Minibinder variants against ribosomal protein uS7c

The target is uS7c, a protein of the small ribosomal subunit from Cyanophora paradoxa. Its site is largely helical, with exposed hydrophobic side chains bordered by charged ones.

Target sequence: MSRRSTAKKRLILPDPIYNSRLVTLLINHMLKDGKKSIARSFIYEALKIIEEKKGSDPLEVLEQAVRNSTPLIEVKARRIGGSTYQVPMEVRVDRGITLALRVVNSFSLQRLGKTIAVKLANELIDAANETGNTIKKREEMHRMAEANKAFVHYRY

Starting minibinder, 68 residues: GAIAELESLVALLKTLKGKDSPLVKELIAKLNAKIDYFEENGEDDEAYAYVVKARQEVNVVIQLDRFQ

Predicted structure:
């Protein structure tokens, strides 16, 4: 429901195990791919794998992964005087975090691995280390915005 | 210059994990003041990417801290 989606960040409750709203957001984005009600268990398993591999708090890895994956600027098409321009625009922070989680989920599914939990754990670890396809996607968006910086005056 | 100062402020903020510290709040205020200056007095295309990226990185850090 769009009203729930628009206001959902203010209604997002911490998850019951880590007490993290970011974990709840990650679960919510995986639920659309794993509708059969198993996505929550995959997320908690992935966080356990991260803890085992890194020997550190998996929430810190998740936070760093999302921070590194969140796009800051993007281009949007604007029609001005009969012509269309790719205009650099700031990404709203809430949308940027949502995009980061969607991209992490998408590239996790493309990875080699036995389980979704392993794939997700490895993607998050790579993103936290500033490597992998999720990071490449973010940098591609930023390069596109930089290439069009001459049009920044058209954003308003 | 101003771009190097912005880079230094962002780098320092990224190393500070304490989101509620007075130092973090002061750094955010300084960063926002410099962004406001560029928007009001001397925006040029060369500095825009750094200014926008710096502001958005700070805002992402703040938002992620609030999720904990």
């Amino acid at each position: 429901m769009s009203r729930r989606s628009t206001a959902k960040k203010r209604l997002i409750l911490p998850d019951p195990i880590y007490n993290s709203r970011l974990v709840t957001l990650l679960i919510n984005h995986m639920l659309k791919d794993g509708k059969k009600s198993i996505a929550r268990s995959f997320i908690y398993e992935a966080l356990k794998i991260i803890e085992e591999k890194k020997g550190s708090d998996p929430l810190e890895v998740l936070e760093q992964a999302v921070r590194n994956s969140t796009p800051l600027i993007e281009v949007k098409a604007r029609r001005i005087g009969g012509s269309t321009y790719q205009v650099p625009m700031e990404v709203r922070v809430d949308r940027g975090i949502t995009l980061a989680l969607r991209v992490v989920n998408s590239f996790s599914l493309q990875r080699l691995g036995k389980t979704i939990a392993v794939k997700l754990a490895n993607e998050l670890i790579d993103a936290a280390n500033e490597t992998g396809n999720t990071i490449k996607k973010r940098e591609e968006m930023h390069r596109m915005a930089e290439a069009n910086k001459a049009f920044v005056h058209y954003r308003y | 210059g101003a771009i190097a100062e912005l880079e230094s402020l962002v780098a320092l903020l990224k190393t500070l994990k304490g989101k509620d510290s007075p130092l973090v709040k002061e750094l955010i205020a300084k960063l926002n003041a410099k962004i406001d200056y560029f928007e009001e007095n001397g925006e040029d295309d060369e500095a825009y990417a750094y200014v926008v990226k710096a502001r958005q990185e700070v805002n992402v850090v703040i938002q992620l801290d609030r999720f904990q």

The starting binder lays its third helix across the target, from Leu72 and Glu90, past Val93 and Arg67, to a patch formed by Leu22, Leu25 and Ile97. All structures and binding effects described here are computed, and none has been measured. Each step alters the template, meaning the best design so far, and is compared with it. Substitutions always refer to the binder.

1. Y48F and V60F change a tyrosine lying against target Val152 and Arg155 and a valine against target Arg67, Thr70 and Val93. Predicted binding is weaker, and no reliable pose emerges. Phenylalanine may be too large for the valine's place, although the lost tyrosine hydroxyl could also matter.

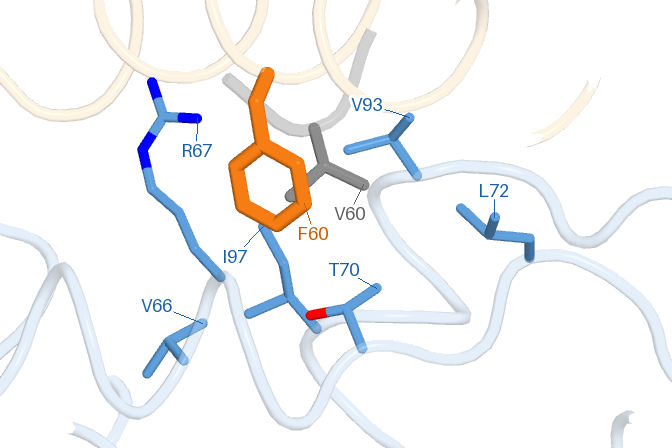
V60F near target Arg67, Thr70 and Val93, with the old side chain gray, the new one orange and target residues blue. In every panel, a dashed line is a polar contact in that particular model; only those that persist from model to model count as bonds in the text.

2. Y48F is paired with L64E, which replaces a leucine nestled among target Leu22, Glu63, Val66, Arg67 and Ile97. The variant ranks lower and cannot be placed with confidence. A carboxylate probably suits neither the hydrophobic surroundings nor nearby Glu63, but its effect is not isolated.

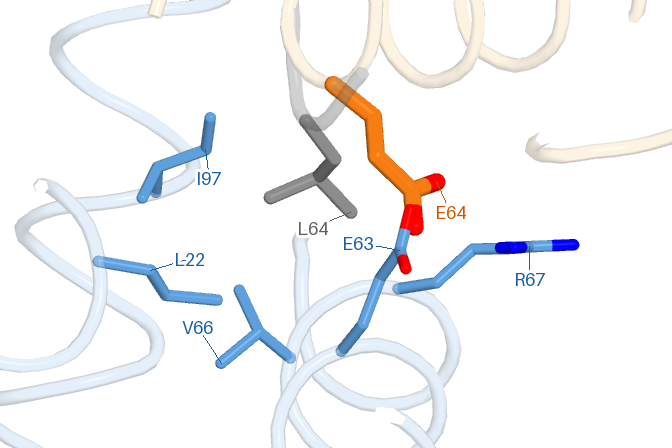
L64E, overlaid on the template's pose, with target Leu22, Glu63 and Ile97.

3. V52S shrinks a valine touching target Ile73 and Glu90, while Q56L replaces a glutamine that meets target Leu72 and Glu90 and hydrogen-bonds to the Val91 backbone. Together they are predicted to impair binding. The pose is uncertain, but leucine cannot make that bond and serine offers less packing surface.

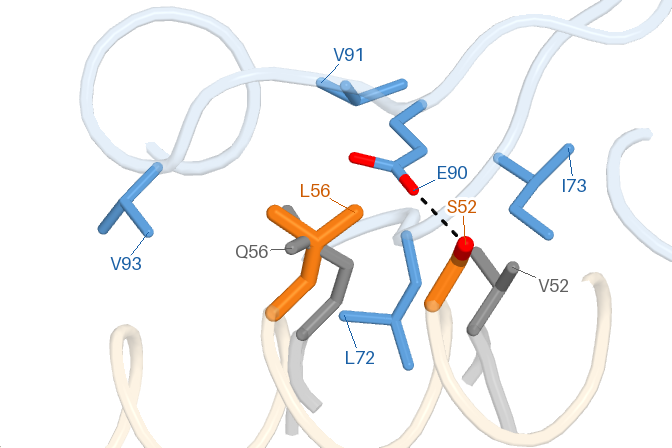
Q56L and V52S with target Leu72, Ile73, Glu90 and Val91.

4. Q63L alone replaces a glutamine resting on target Val93 and Ile97. It underperforms in silico, leaving no dependable pose. Leucine would seem to suit these hydrophobic neighbors, so the contacts do not explain the result.

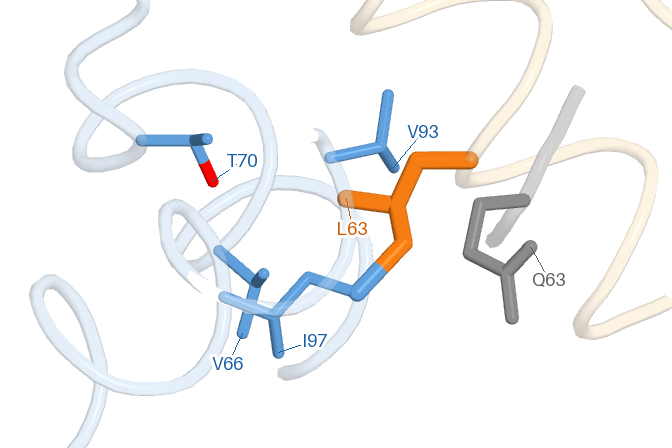
Q63L beside target Val93 and Ile97.

5. G18R changes a loop glycine with no stable target contact. F67Y adds a hydroxyl to a ring lying against target Arg21, Leu22, Leu25 and Ile97. Predicted binding is stronger, and this becomes the template. Binder Tyr67 keeps the packing and the backbone hydrogen bond to Arg21, while binder Arg18 finds no lasting partner. Neither substitution can be credited from these contacts.

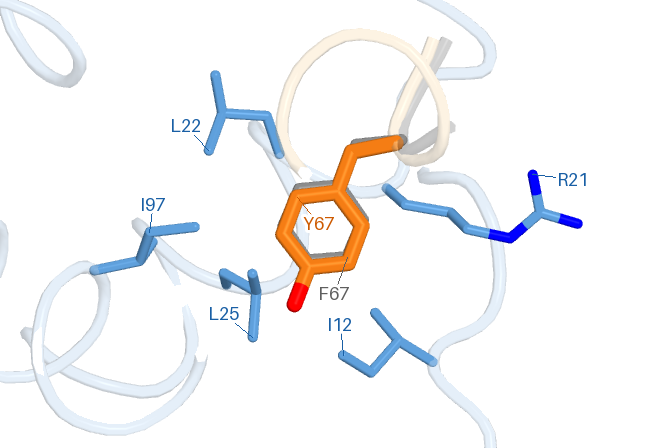
F67Y among target Arg21, Leu22, Leu25 and Ile97.

6. K53E, R55S and V60Y replace a lysine against target Leu72, Ile73 and His142, an arginine salt-bridged to target Glu90, and the valine on target Thr70 and Val93. The variant ranks far lower, with its placement unresolved. Losing positive charge near Glu90 and crowding the valine's place are both plausible causes.

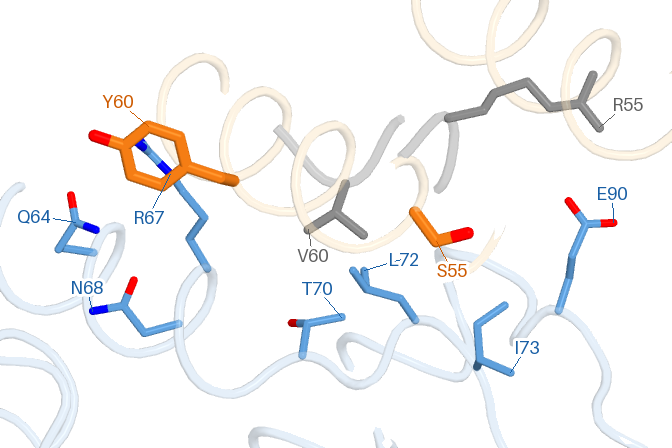
V60Y and R55S, overlaid on the template's pose, with target Thr70, Leu72 and Glu90.

7. K19D, E57F and V60N alter a loop lysine grazing target Glu63, a glutamate on target Leu72, and the same valine. They are predicted to weaken binding greatly, and yield no trustworthy pose. Asparagine may be too polar for position 60, though the new acid or ring could contribute.

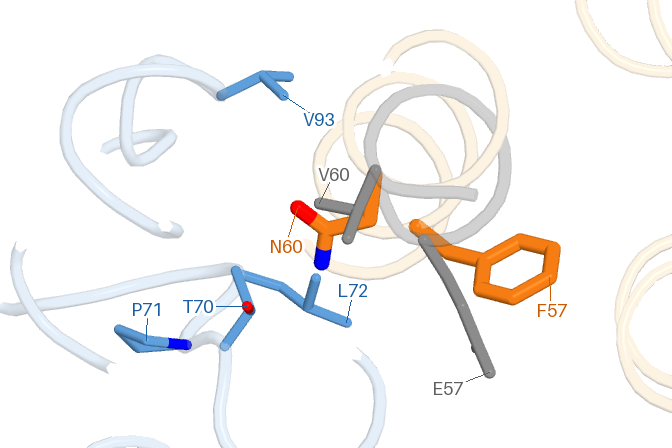
V60N and E57F, overlaid on the template's pose, with target Thr70, Leu72 and Val93.

8. E46R reverses a charge paired with target Lys149, and Q56F replaces the glutamine bonded to the target's Val91 backbone. Predicted binding is much weaker. No pose is convincing, but each substitution would be expected to remove a polar interaction, and arginine may repel Lys149.

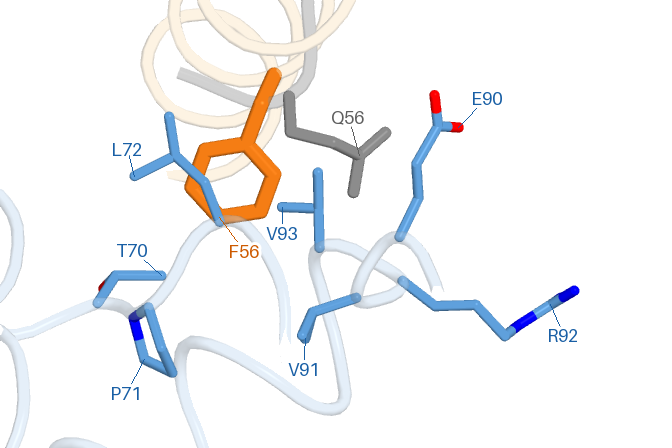
Q56F near target Leu72, Glu90 and Val91.

9. K34E changes a helix 2 lysine without a steady target partner, and Q56K again replaces the glutamine bonded to target Val91. The pair ranks lower. Binder Lys56 trades that bond for a salt bridge to target Glu90. The binder shifts, gaining contacts at target Glu60 and Glu63 but losing polar links to target Lys149, His153 and Arg155. The gains apparently fail to offset the losses.

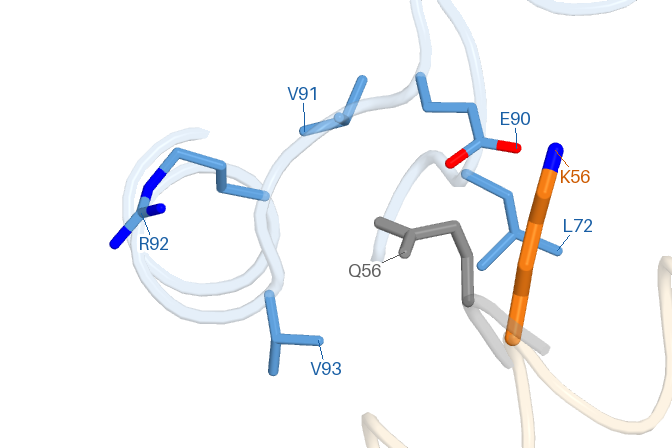
Q56K with target Leu72, Glu90 and Val91.

10. Y67S removes the ring that covers target Arg21, Leu22, Leu25 and Ile97. This is predicted to impair binding severely, and the pose becomes uncertain. Serine could still form the backbone hydrogen bond, so lost side-chain packing is the likely cause.

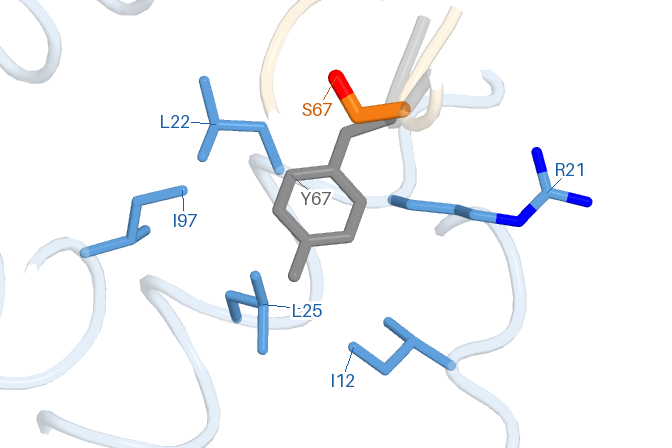
Y67S, overlaid on the template's pose, with target Arg21, Leu22, Leu25 and Ile97.

11. E57P, V61I and L64F change helix 3 residues that touch, respectively, target Leu72, Arg67 and the hollow between Leu22 and Arg67. The variant underperforms badly in silico and has no reliable placement. Proline may disrupt the helix, and either larger side chain could crowd the interface.

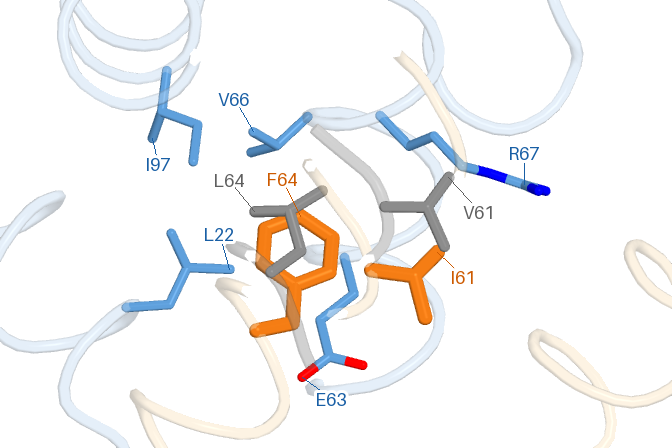
L64F and V61I with target Leu22, Arg67 and Ile97.

12. L64W alone enlarges the leucine held by target Leu22, Glu63, Val66, Arg67 and Ile97. It ranks far lower. Although the geometry is unresolved, tryptophan probably overfills this hollow.

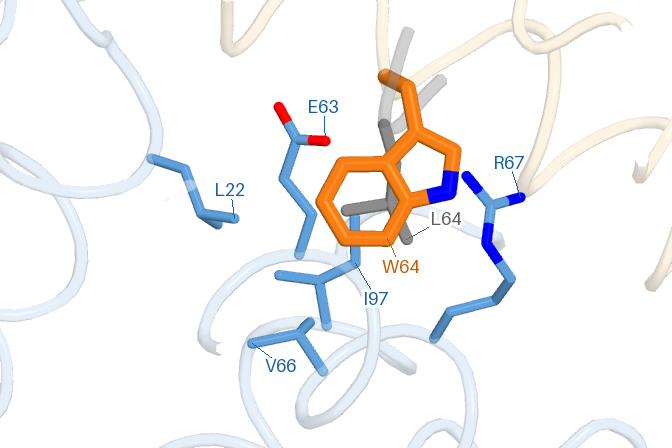
L64W among target Leu22, Val66, Arg67 and Ile97.

13. E26D and L27T change helix 2 residues lacking stable target contacts, and V52T replaces the valine on target Glu90. Predicted binding is much stronger, and all three enter the template. Binder Thr52 touches target Ile73 as well as Glu90, binder Tyr48 also reaches Ile73, and the binder's Leu16 backbone bonds to target Arg67. Hydrogen bonds to target His153 and Arg155 disappear. Threonine, shaped like valine but more polar, may suit this mixed surface, though its share of the gain is unknown.

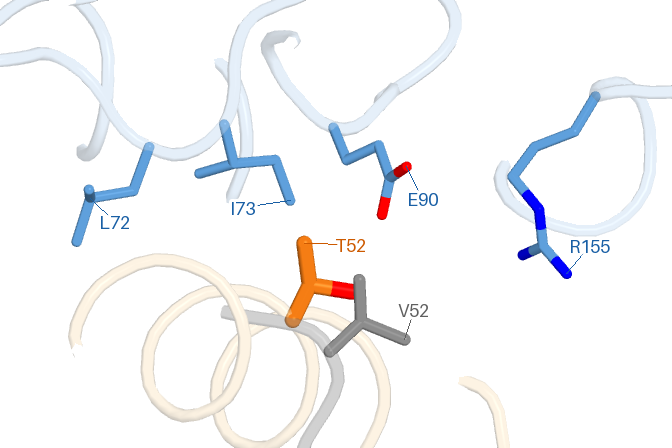
V52T beside target Leu72, Ile73 and Glu90.

14. Y67Q replaces the tyrosine, which now touches target Ile12 along with its earlier partners. The design ranks far lower and lacks a credible pose. As with serine, the likely problem is that a polar side chain cannot cover the hydrophobic patch as a ring does.

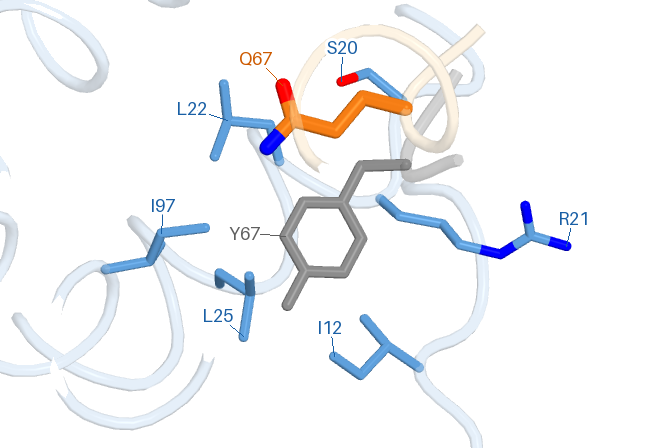
Y67Q, overlaid on the template's pose, with target Ile12, Arg21, Leu22 and Leu25.

15. D45I and N59D replace a loop aspartate against target Val152 and an asparagine against target Val93. They are predicted to weaken binding sharply. Binder Ile45 makes no lasting contact, binder Asp59 stays on Val93, and binder Tyr48 leaves target Ile73. The cost may lie in the altered loop or in a charge beside a hydrophobic residue.

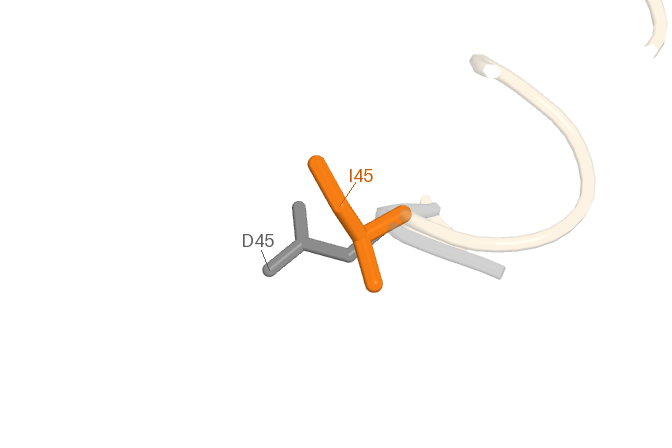
D45I, with the old binder overlaid on the new pose and no target residue near enough to draw.

16. L13M replaces a helix 1 leucine with a backbone hydrogen bond to target Arg67, while T52V restores valine beside target Ile73 and Glu90. Predicted binding is much weaker. Binder residues 48 and 52 lose Ile73, and residues 13 and 16 lose their bonds to Arg67. This fits a preference for threonine at 52, but methionine could equally be responsible.

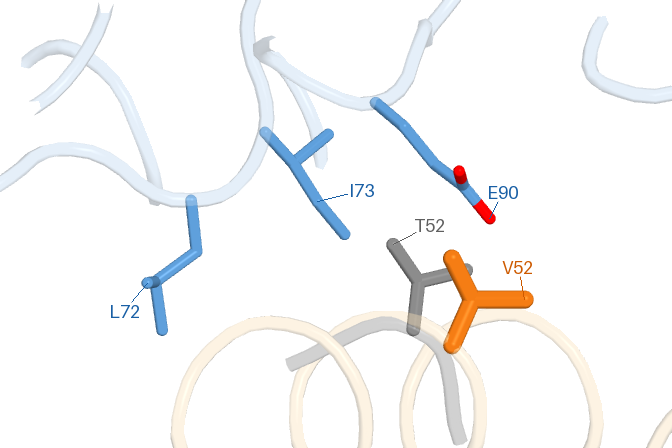
T52V with target Leu72, Ile73 and Glu90.

17. D36A replaces a helix 2 aspartate that has no steady contact with the target. It outperforms the template in silico and is carried forward. The pose shifts, bringing binder Pro22 onto target Glu60 and binder Leu23 onto target Glu63 and Arg67, while binder Leu13 and Leu16 release Arg67. The effect seems indirect, perhaps reflecting alanine's greater tendency to form helices.

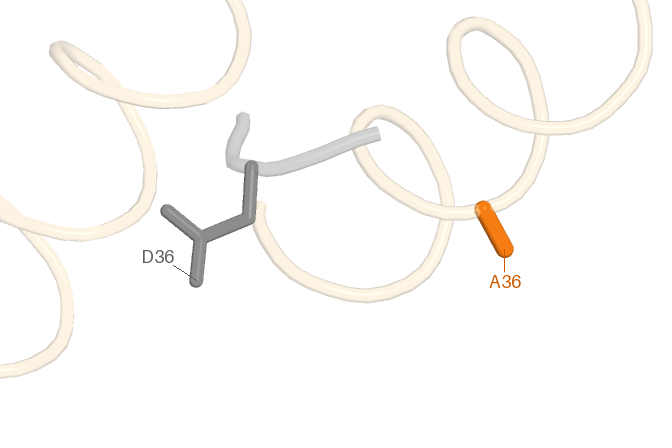
D36A, with the old binder overlaid on the new pose and no target residue within drawing range.

18. T27W replaces a threonine now hydrogen-bonded to target Arg67. Predicted binding is about the same, so the template stays. Binder Trp27 only brushes Arg67, and salt bridges from binder Asp26 to Arg67 and binder Lys30 to target Glu130 are lost. In possible compensation, binder Val60 and Val61 settle against Arg67, which no longer sits near the like charge of Lys30.

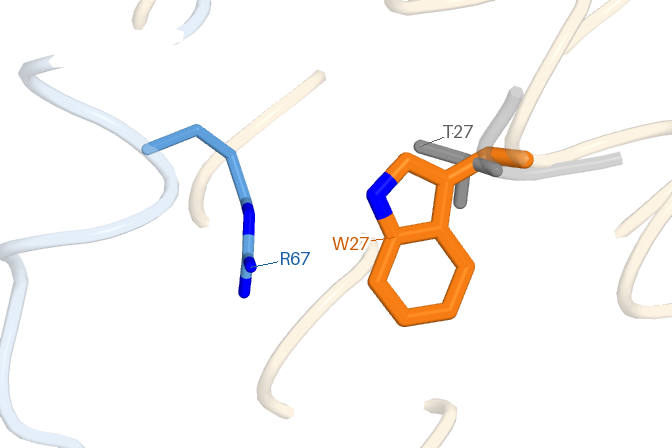
T27W beside target Arg67.

19. L23F enlarges the leucine on target Glu63 and Arg67, and R66D reverses the charge of a residue with a backbone hydrogen bond to target Arg21. The variant ranks lower. Binder Phe23 adds contact with target Gln64, and binder Asp66 keeps the bond and gains a salt bridge to Arg21. These apparently helpful contacts leave the decline unexplained.

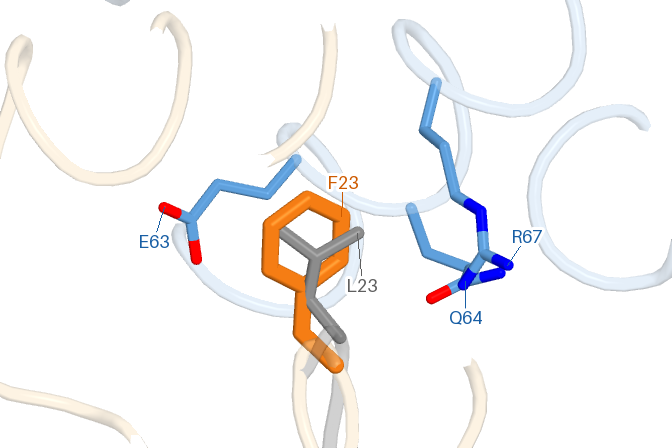
L23F with target Glu63, Gln64 and Arg67.

The best design is the template from step 17, carrying G18R, E26D, L27T, D36A, V52T and F67Y. It ranks far higher than the start, and its interface is modelled with confidence.

Final sequence: GAIAELESLVALLKTLKRKDSPLVKDTIAKLNAKIAYFEENGEDDEAYAYVTKARQEVNVVIQLDRYQ

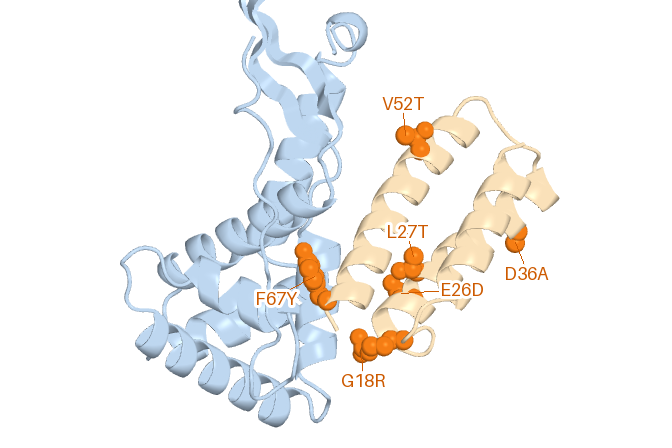
The final complex, with the target pale blue, the binder pale orange and side chains that differ from the start as orange spheres.

The predictions favor an interface carried by binder helix 3. Position 67 needs an aromatic ring over target Leu22, Leu25 and Ile97, and position 63 prefers glutamine to leucine. Leucine at 64, valine at 60 and a glutamine at 56 that bonds to the target backbone also appear favored, as does threonine at 52, although most of that evidence comes from combined substitutions.

Other binder residues engage the charged border in the final model: Arg18 pairs with target Glu63, Asp26 and Thr27 with target Arg67, and Lys30 with target Glu130. Away from the contacts, alanine is preferred to aspartate at 36. The predictions argue against bulky rings or polar side chains at 60 and 64, removing the ring at 67, and proline within helix 3. An added salt bridge does not by itself signal stronger predicted binding.